Substitutions in a nanobody against an Aerococcus PTS cellobiose transporter subunit IIA

The nanobody covers a helical surface of subunit IIA, where exposed hydrophobic side chains lie beside glutamines and glutamates. All structures and binding effects described here, however plausible, are computed and not measured.

Target sequence: MKSSEVQQIAFQIILSSANGKTLAHDAIQLMKEDKFEEAEQKLEESNDAFIEAHNAQTELLQSYAGGEEIVMEIIMVHAQDHLMTGMSYRDMALELLEVYKRLANKD

Starting nanobody: QVQLQESGGGLVQAGGSLRLSCAASGITSGLYQTAWYRQTPGKQRERIAIINILGSTTYVDSVKGRFTISRDDAKNTMYLQMNSLIPEDTAVYYCNLKGMEGLEVVSFWGRGTQVTVSS

Predicted structure:
Amino acid sequence: MKSSEVQQIAFQIILSSANGKTLAHDAIQLMKEDKFEEAEQKLEESNDAFIEAHNAQTELLQSYAGGEEIVMEIIMVHAQDHLMTGMSYRDMALELLEVYKRLANKD
Amino acid sequence: QVQLQESGGGLVQAGGSLRLSCAASGITSGLYQTAWYRQTPGKQRERIAIINILGSTTYVDSVKGRFTISRDDAKNTMYLQMNSLIPEDTAVYYCNLKGMEGLEVVSFWGRGTQVTVSS
């Protein structure tokens, strides 16, 4: 797989992961306003964005499984950082959803 | 500076078709994904179609099978073919270009074009 193809995959992972993280952040803001149904919708959109990021990796994994040498780019390492931290952020937002729901019920 | 201009909106009867265009100028470098959004008064802007950097397309359920997103890289123009229009498609339609400049995510928006579908 050419360096330029690896770079394109990396950029797509970064864009989709950034979008997924932003949507999870928007969900947290909605939780603060007790808008839990809207927050859940944002978290579902966030999940779809991270699925897009994983799908972008599928081309790379298929080439690797097919025996192709993959030229690893530093931007792909950066892309993995965005994906992993963004997914962790969404997972924490899901936990915060339950916390905010409990707080709303105590008042 | 990247600038986007939508065109092709207007009034159309239900069941009709429209093709929206989005001309991009000032593209200097980088890779971009292309999306169409729409917004009705009092509601949040919704992404309805996207072509990602890798050329893969995704649509929201409400437009799947009726709308087709495409682009012509030689003309720096993106399109939304809208078929089988219904009154619920009435909205302002915006094109969006999102990509990487260096390591920064950048996003550009058009001014929007009105689509009105009468019954």

Numbering is sequential along each chain. Initially, binder Leu31 (CDR1), Ile53 (CDR2), and Met100 and Val105 (CDR3) share a hydrophobic patch formed by target Phe11, Ile14 and Leu15. Binder Gln33, Asn52, Ile53 and Leu54 surround target Gln12, and framework Arg47 forms a salt bridge with target Glu52. Substitutions are all in the binder, and each mutant is compared with the parent, the best design up to that point.

1. Against the parent, p.Lys98Trp with p.Met100Val likely loses on predicted binding. In CDR3, Trp98 lies against target Leu15 and Asn19, whereas lysine only grazed Leu15, but the shorter Val100 retains Phe11 and gives up Ile14 and Leu15. Binder Asn52 gains a hydrogen bond to target Glu52, which may not offset losing the Gln33 hydrogen bond and Arg47 salt bridge.

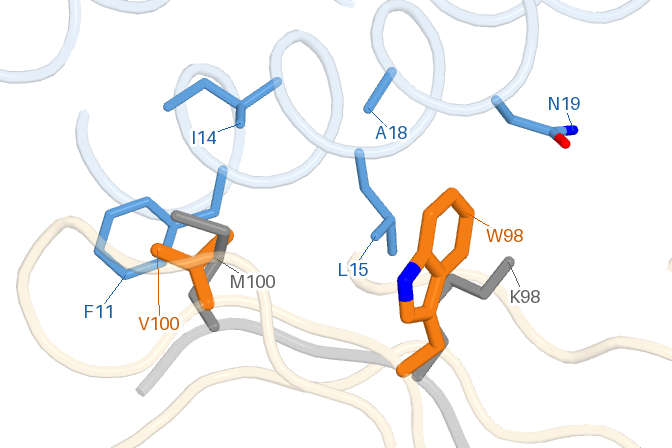
Substitutions p.Met100Val and p.Lys98Trp near target Phe11, Ile14, Leu15 and Asn19, with old side chains gray, new ones orange and target residues blue. In every panel, a dashed line is a polar contact in that particular model; a bond that most other predictions lack is treated as absent in the text.

2. The predicted binding outcome for p.Leu54Gly, p.Gly99Pro and p.Val105Leu is a large loss. No reliable binding geometry emerges. Glycine removes the side chain that covered target Gln8, Ile9, Gln12 and Ala56, and proline may constrain CDR3.

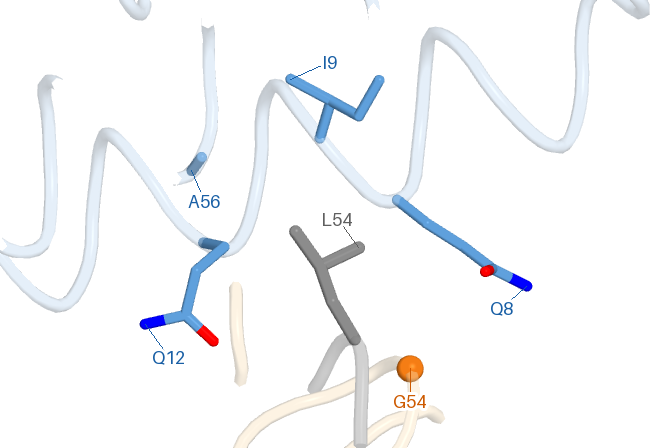
Substitution p.Leu54Gly laid onto the parent's pose, beside target Gln8, Ile9, Gln12 and Ala56.

3. The p.Leu54Trp, p.Gly99Met mutant is predicted to bind worse. Its placement on the target is uncertain. The bulky indole may fit poorly where leucine sat, although the methionine in CDR3 could also contribute.

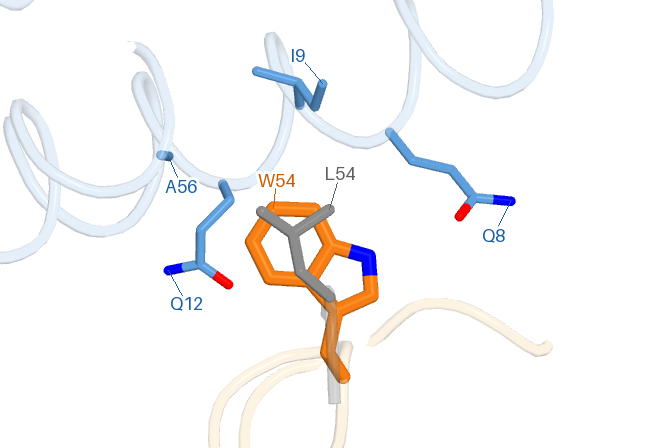
Substitution p.Leu54Trp with target Gln8, Ile9, Gln12 and Ala56.

4. As for p.Leu54Ser with p.Gly99Phe, the nanobody ends up binding worse in the model. Small, polar Ser54 makes no lasting contact, while Phe99, like glycine, only brushes target Leu15. Loss of the leucine packing is the likelier cause.

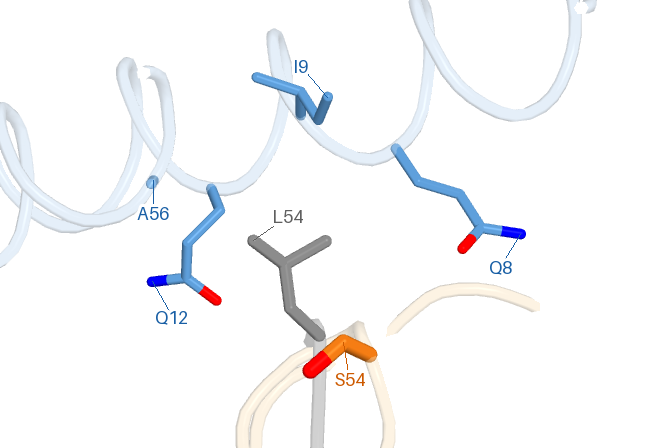
Substitution p.Leu54Ser with target Gln8, Ile9, Gln12 and Ala56.

5. For p.Asn52Asp, p.Leu54Val and p.Leu103Val, the prediction flags a possible affinity loss. The complex cannot be modelled reliably. Aspartate puts a negative charge beside target Gln12, near acidic Glu52, and valine shortens the reach of position 54. Binder Leu103 had only skimmed target Ile75 and His78.

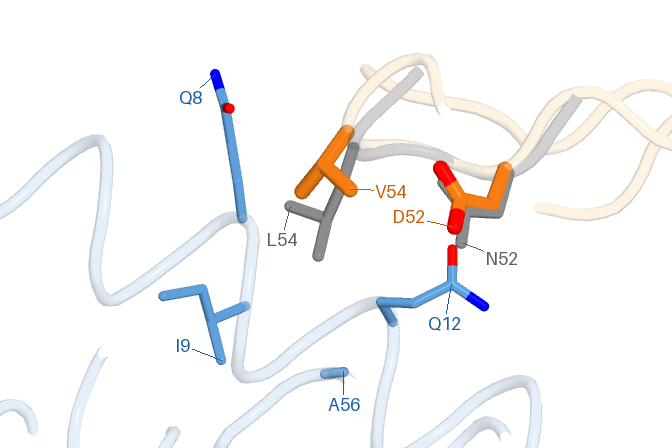
Substitutions p.Leu54Val and p.Asn52Asp with target Gln8, Ile9, Gln12 and Ala56.

6. Relative to the parent, p.Gln33Leu, p.Ile53Phe and p.Leu103Gly likely lose heavily on predicted binding. No dependable pose is found. Leucine cannot reproduce the hydrogen bond from Gln33 to target Gln12, and phenylalanine may crowd the space Ile53 filled against target Phe11, Gln12 and Leu15.

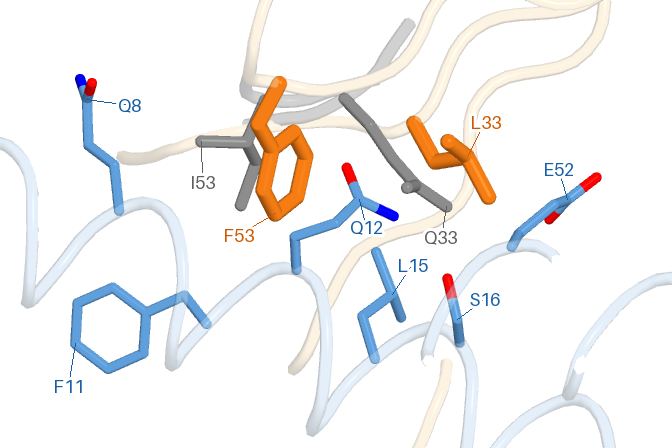
Substitutions p.Ile53Phe and p.Gln33Leu with target Phe11, Gln12, Leu15 and Glu52.

7. The computed result for p.Leu31Gln, p.Asn52Tyr and p.Gly99Val is a loss in binding. The pose is unresolved, so no single cause can be assigned. One candidate is polar glutamine replacing the leucine that rested on target Gln8 and Phe11.

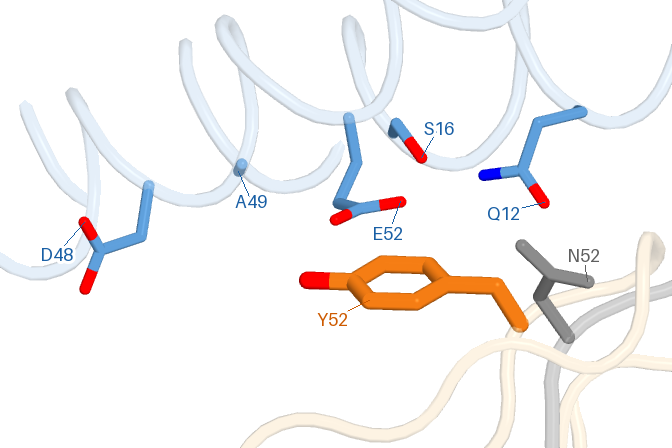
Substitution p.Asn52Tyr with target Gln12, Ser16, Asp48, Ala49 and Glu52.

8. The p.Leu31Ser, p.Ile53Leu, p.Leu54Val mutant is expected to bind far worse. It has no trustworthy docked arrangement. Three hydrophobic side chains along the target stretch from Gln8 to Leu15 shrink or change shape together, plausibly undoing their close fit.

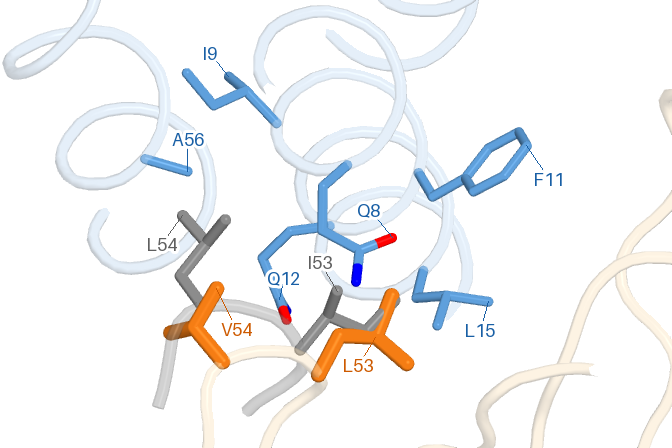
Substitutions p.Ile53Leu and p.Leu54Val with target Gln8, Ile9, Phe11, Gln12, Leu15 and Ala56.

9. With p.Thr58Asn and p.Gly99Arg, the nanobody ends up with better predicted binding. Neither Asn58 in CDR2 nor Arg99 in CDR3 holds a stable contact, and the old residues made little or none, so the contacts leave the gain unexplained. Both substitutions are carried forward in the new parent.

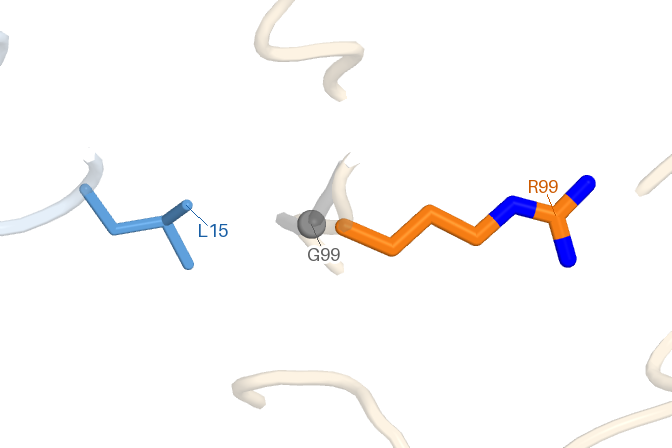
Substitution p.Gly99Arg with target Leu15.

10. For p.Gln33Val with p.Met100Ile, the model flags a possible large affinity loss. No convincing pose results. Valine cannot hydrogen-bond to target Gln12 through its side chain, and branched isoleucine may follow Phe11, Ile14 and Leu15 less well than flexible methionine.

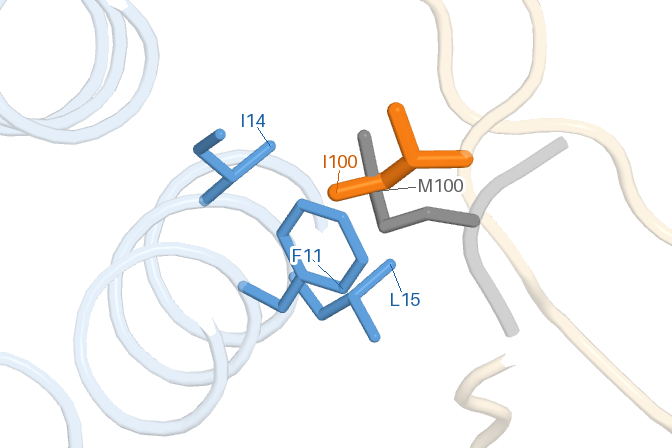
Substitution p.Met100Ile with target Phe11, Ile14 and Leu15.

11. Against the parent, p.Asn52Ser with p.Met100Asn likely loses by a wide margin on predicted binding. Ser52 still meets target Gln12, but Asn100 keeps only Phe11, abandoning Ile14 and Leu15. A short amide probably suits this nonpolar patch poorly, and new contacts from framework Gln44 to target Leu30 and Lys42 do not compensate.

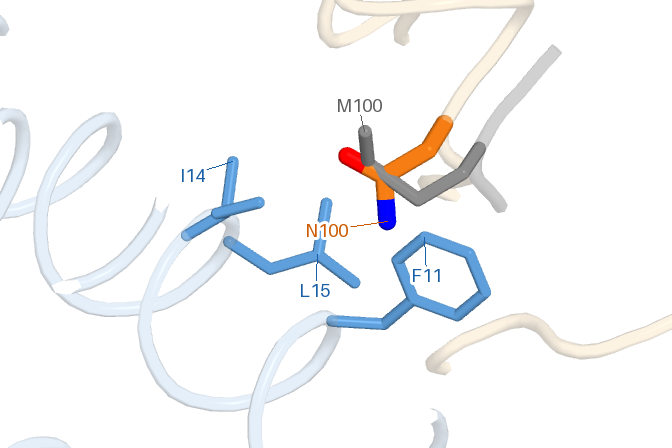
Substitution p.Met100Asn with target Phe11, Ile14 and Leu15.

12. The predicted binding outcome for p.Ile53Leu with p.Leu54Ile is a loss. Leu53 preserves the isoleucine's contacts and adds a backbone hydrogen bond to target Gln8, while Ile54 trades Gln8 for Glu59. These contacts do not readily explain the result; side-chain branching may matter.

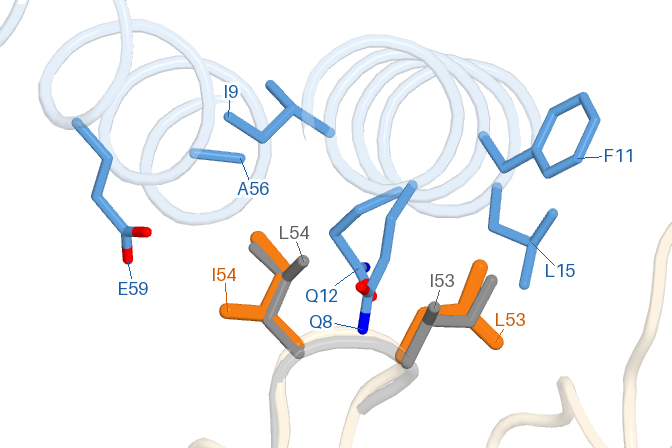
Substitutions p.Leu54Ile and p.Ile53Leu with target Gln8, Ile9, Phe11, Gln12, Leu15, Ala56 and Glu59.

13. The p.Asn52Gly, p.Met100Val mutant probably binds worse, as modelled. Gly52 nearly loses touch with target Gln12, whereas Val100 this time reaches Phe11, Ile14 and Leu15. Binder Lys98 gains a hydrogen bond to target Asn19, and Val105 reaches target Ala18. The vacancy at 52 may be responsible, though valine could also fill its site less well.

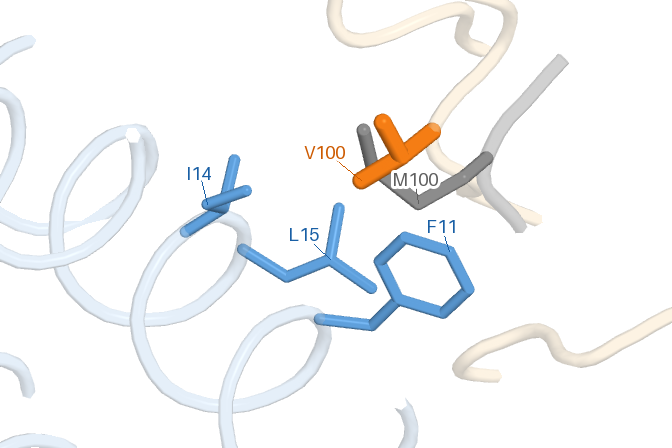
Substitution p.Met100Val with target Phe11, Ile14 and Leu15.

14. As for p.Ile50Val with p.Val105Ala, the nanobody is predicted to end up binding better. Position 50 in CDR2 stays off the target, and Ala105 still contacts target Leu15. Binder Lys98 replaces Gln33 against Leu15, while framework Gln44 and the Arg45 backbone engage target Lys42. The smaller side chains may let the nanobody settle differently; both pass to the new parent.

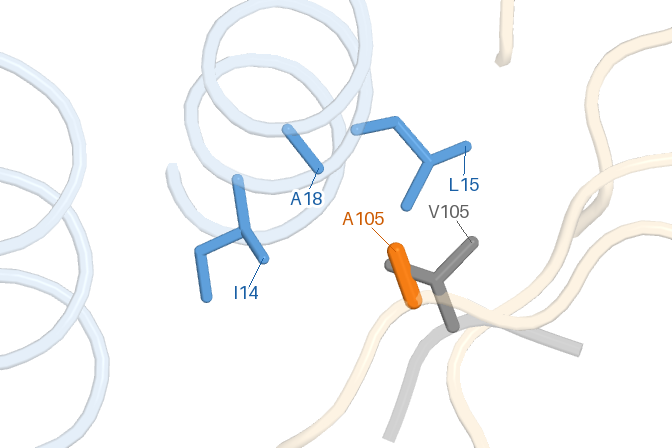
Substitution p.Val105Ala with target Ile14, Leu15 and Ala18.

15. For p.Gln33Glu, p.Ser56Arg and p.Lys98Met, the prediction flags a possible affinity gain. Arg56 in CDR2 forms a salt bridge with target Glu59, where serine had no steady partner. Met98 gives up a hydrogen bond to target Asn19 but offers Leu15 an uncharged neighbour. Glu33 keeps the bond to target Gln12, despite lying near the like charge of Glu52. The salt bridge plausibly helps, although no substitution is isolated, and all three enter the parent.

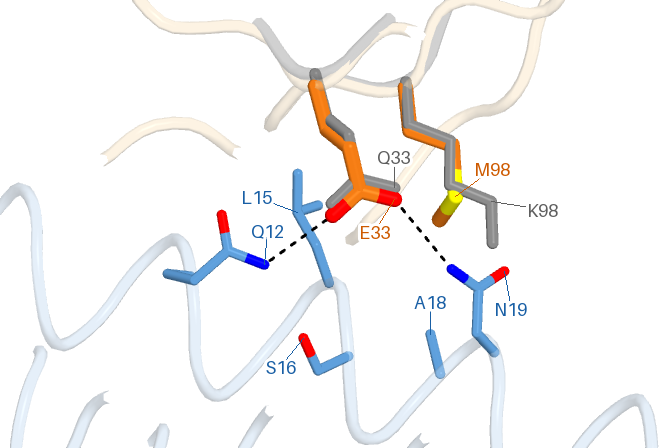
Substitutions p.Gln33Glu and p.Lys98Met with target Gln12, Leu15, Ser16, Ala18 and Asn19.

16. Compared with the parent, p.Leu31Tyr, p.Asn52Tyr and p.Leu54Tyr likely lose on predicted binding. Tyr31 keeps the leucine's partners, and Tyr52 adds packing and a hydrogen bond to target Glu52. However, Tyr54 exchanges target Gln8 and Ile9 for Glu59, and the Arg45 backbone releases target Lys42, suggesting that the rings shift the fit.

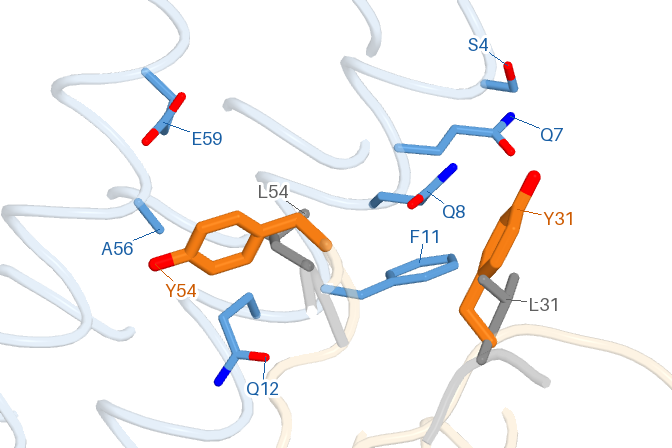
Substitutions p.Leu54Tyr and p.Leu31Tyr with target Gln8, Phe11, Gln12, Ala56 and Glu59.

17. The computed binding outcome for p.Asn58Arg, p.Met98Tyr and p.Arg99Met is a loss. Arg58 turns a marginal contact with target Glu52 into a salt bridge, Tyr98 adds a hydrogen bond to the target Asn19 backbone, and position 99 remains peripheral. These additions may be outweighed by Leu31 leaving target Gln8 and the framework leaving target Lys42.

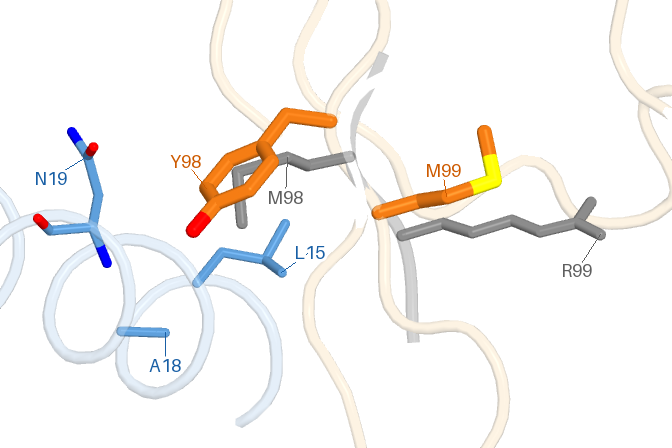
Substitutions p.Met98Tyr and p.Arg99Met with target Leu15, Ala18 and Asn19.

18. The p.Glu33Tyr, p.Met100Trp, p.Glu104His mutant is predicted to bind far worse. No credible pose is obtained. Large rings may obstruct both the hydrogen-bonding site at target Gln12 and the methionine's seat on Phe11 and Ile14. Binder Glu104 had only grazed target His82.

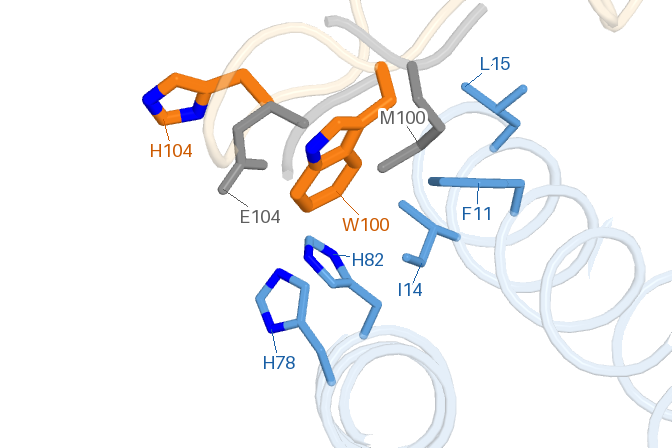
Substitutions p.Met100Trp and p.Glu104His with target Phe11, Ile14, Leu15, His78 and His82.

The best design is mutant 15, which combines p.Gln33Glu, p.Ile50Val, p.Ser56Arg, p.Thr58Asn, p.Lys98Met, p.Gly99Arg and p.Val105Ala. Its interface is modelled with confidence, and its predicted binding far exceeds that of the starting nanobody.

Final nanobody: QVQLQESGGGLVQAGGSLRLSCAASGITSGLYETAWYRQTPGKQRERIAVINILGRTNYVDSVKGRFTISRDDAKNTMYLQMNSLIPEDTAVYYCNLMRMEGLEAVSFWGRGTQVTVSS

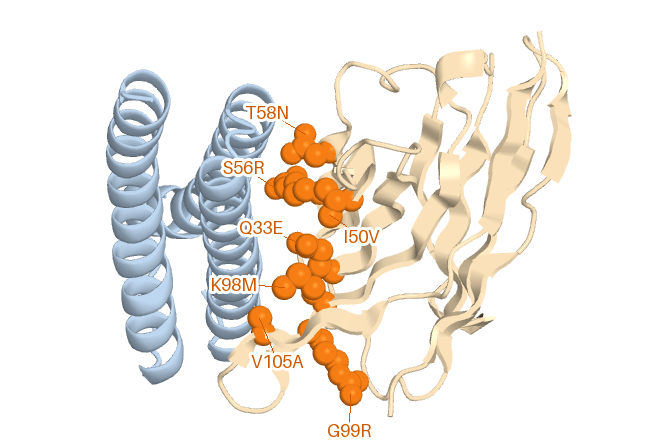
The final complex, with the target pale blue, the binder pale orange and side chains that differ from the start as orange spheres.

On this target, the predictions favor aliphatic side chains over the hydrophobic surface: binder Leu31, Ile53 and Met100 around target Phe11, Leu54 against target Ile9 and Ala56, and Met98 and Ala105 at target Leu15. Target Gln12 is best served by a hydrogen-bonding Gln or Glu at binder position 33, with Asn52 and the Ile53 backbone alongside. At the edges, binder Arg47 and Arg56 pair with target Glu52 and Glu59, framework Gln44 and Arg45 hold target Lys42, and Leu103 meets target His78.

The predictions disfavor shrinking, making polar or adding aromatic bulk at binder positions 31, 54 and 100, replacing Asn52 or Ile53, and placing hydrophobic residues at 33. Because substitutions always come in groups, these preferences are inferred from recurring patterns. Extra hydrogen bonds or salt bridges appear not to be worth disturbing the existing fit.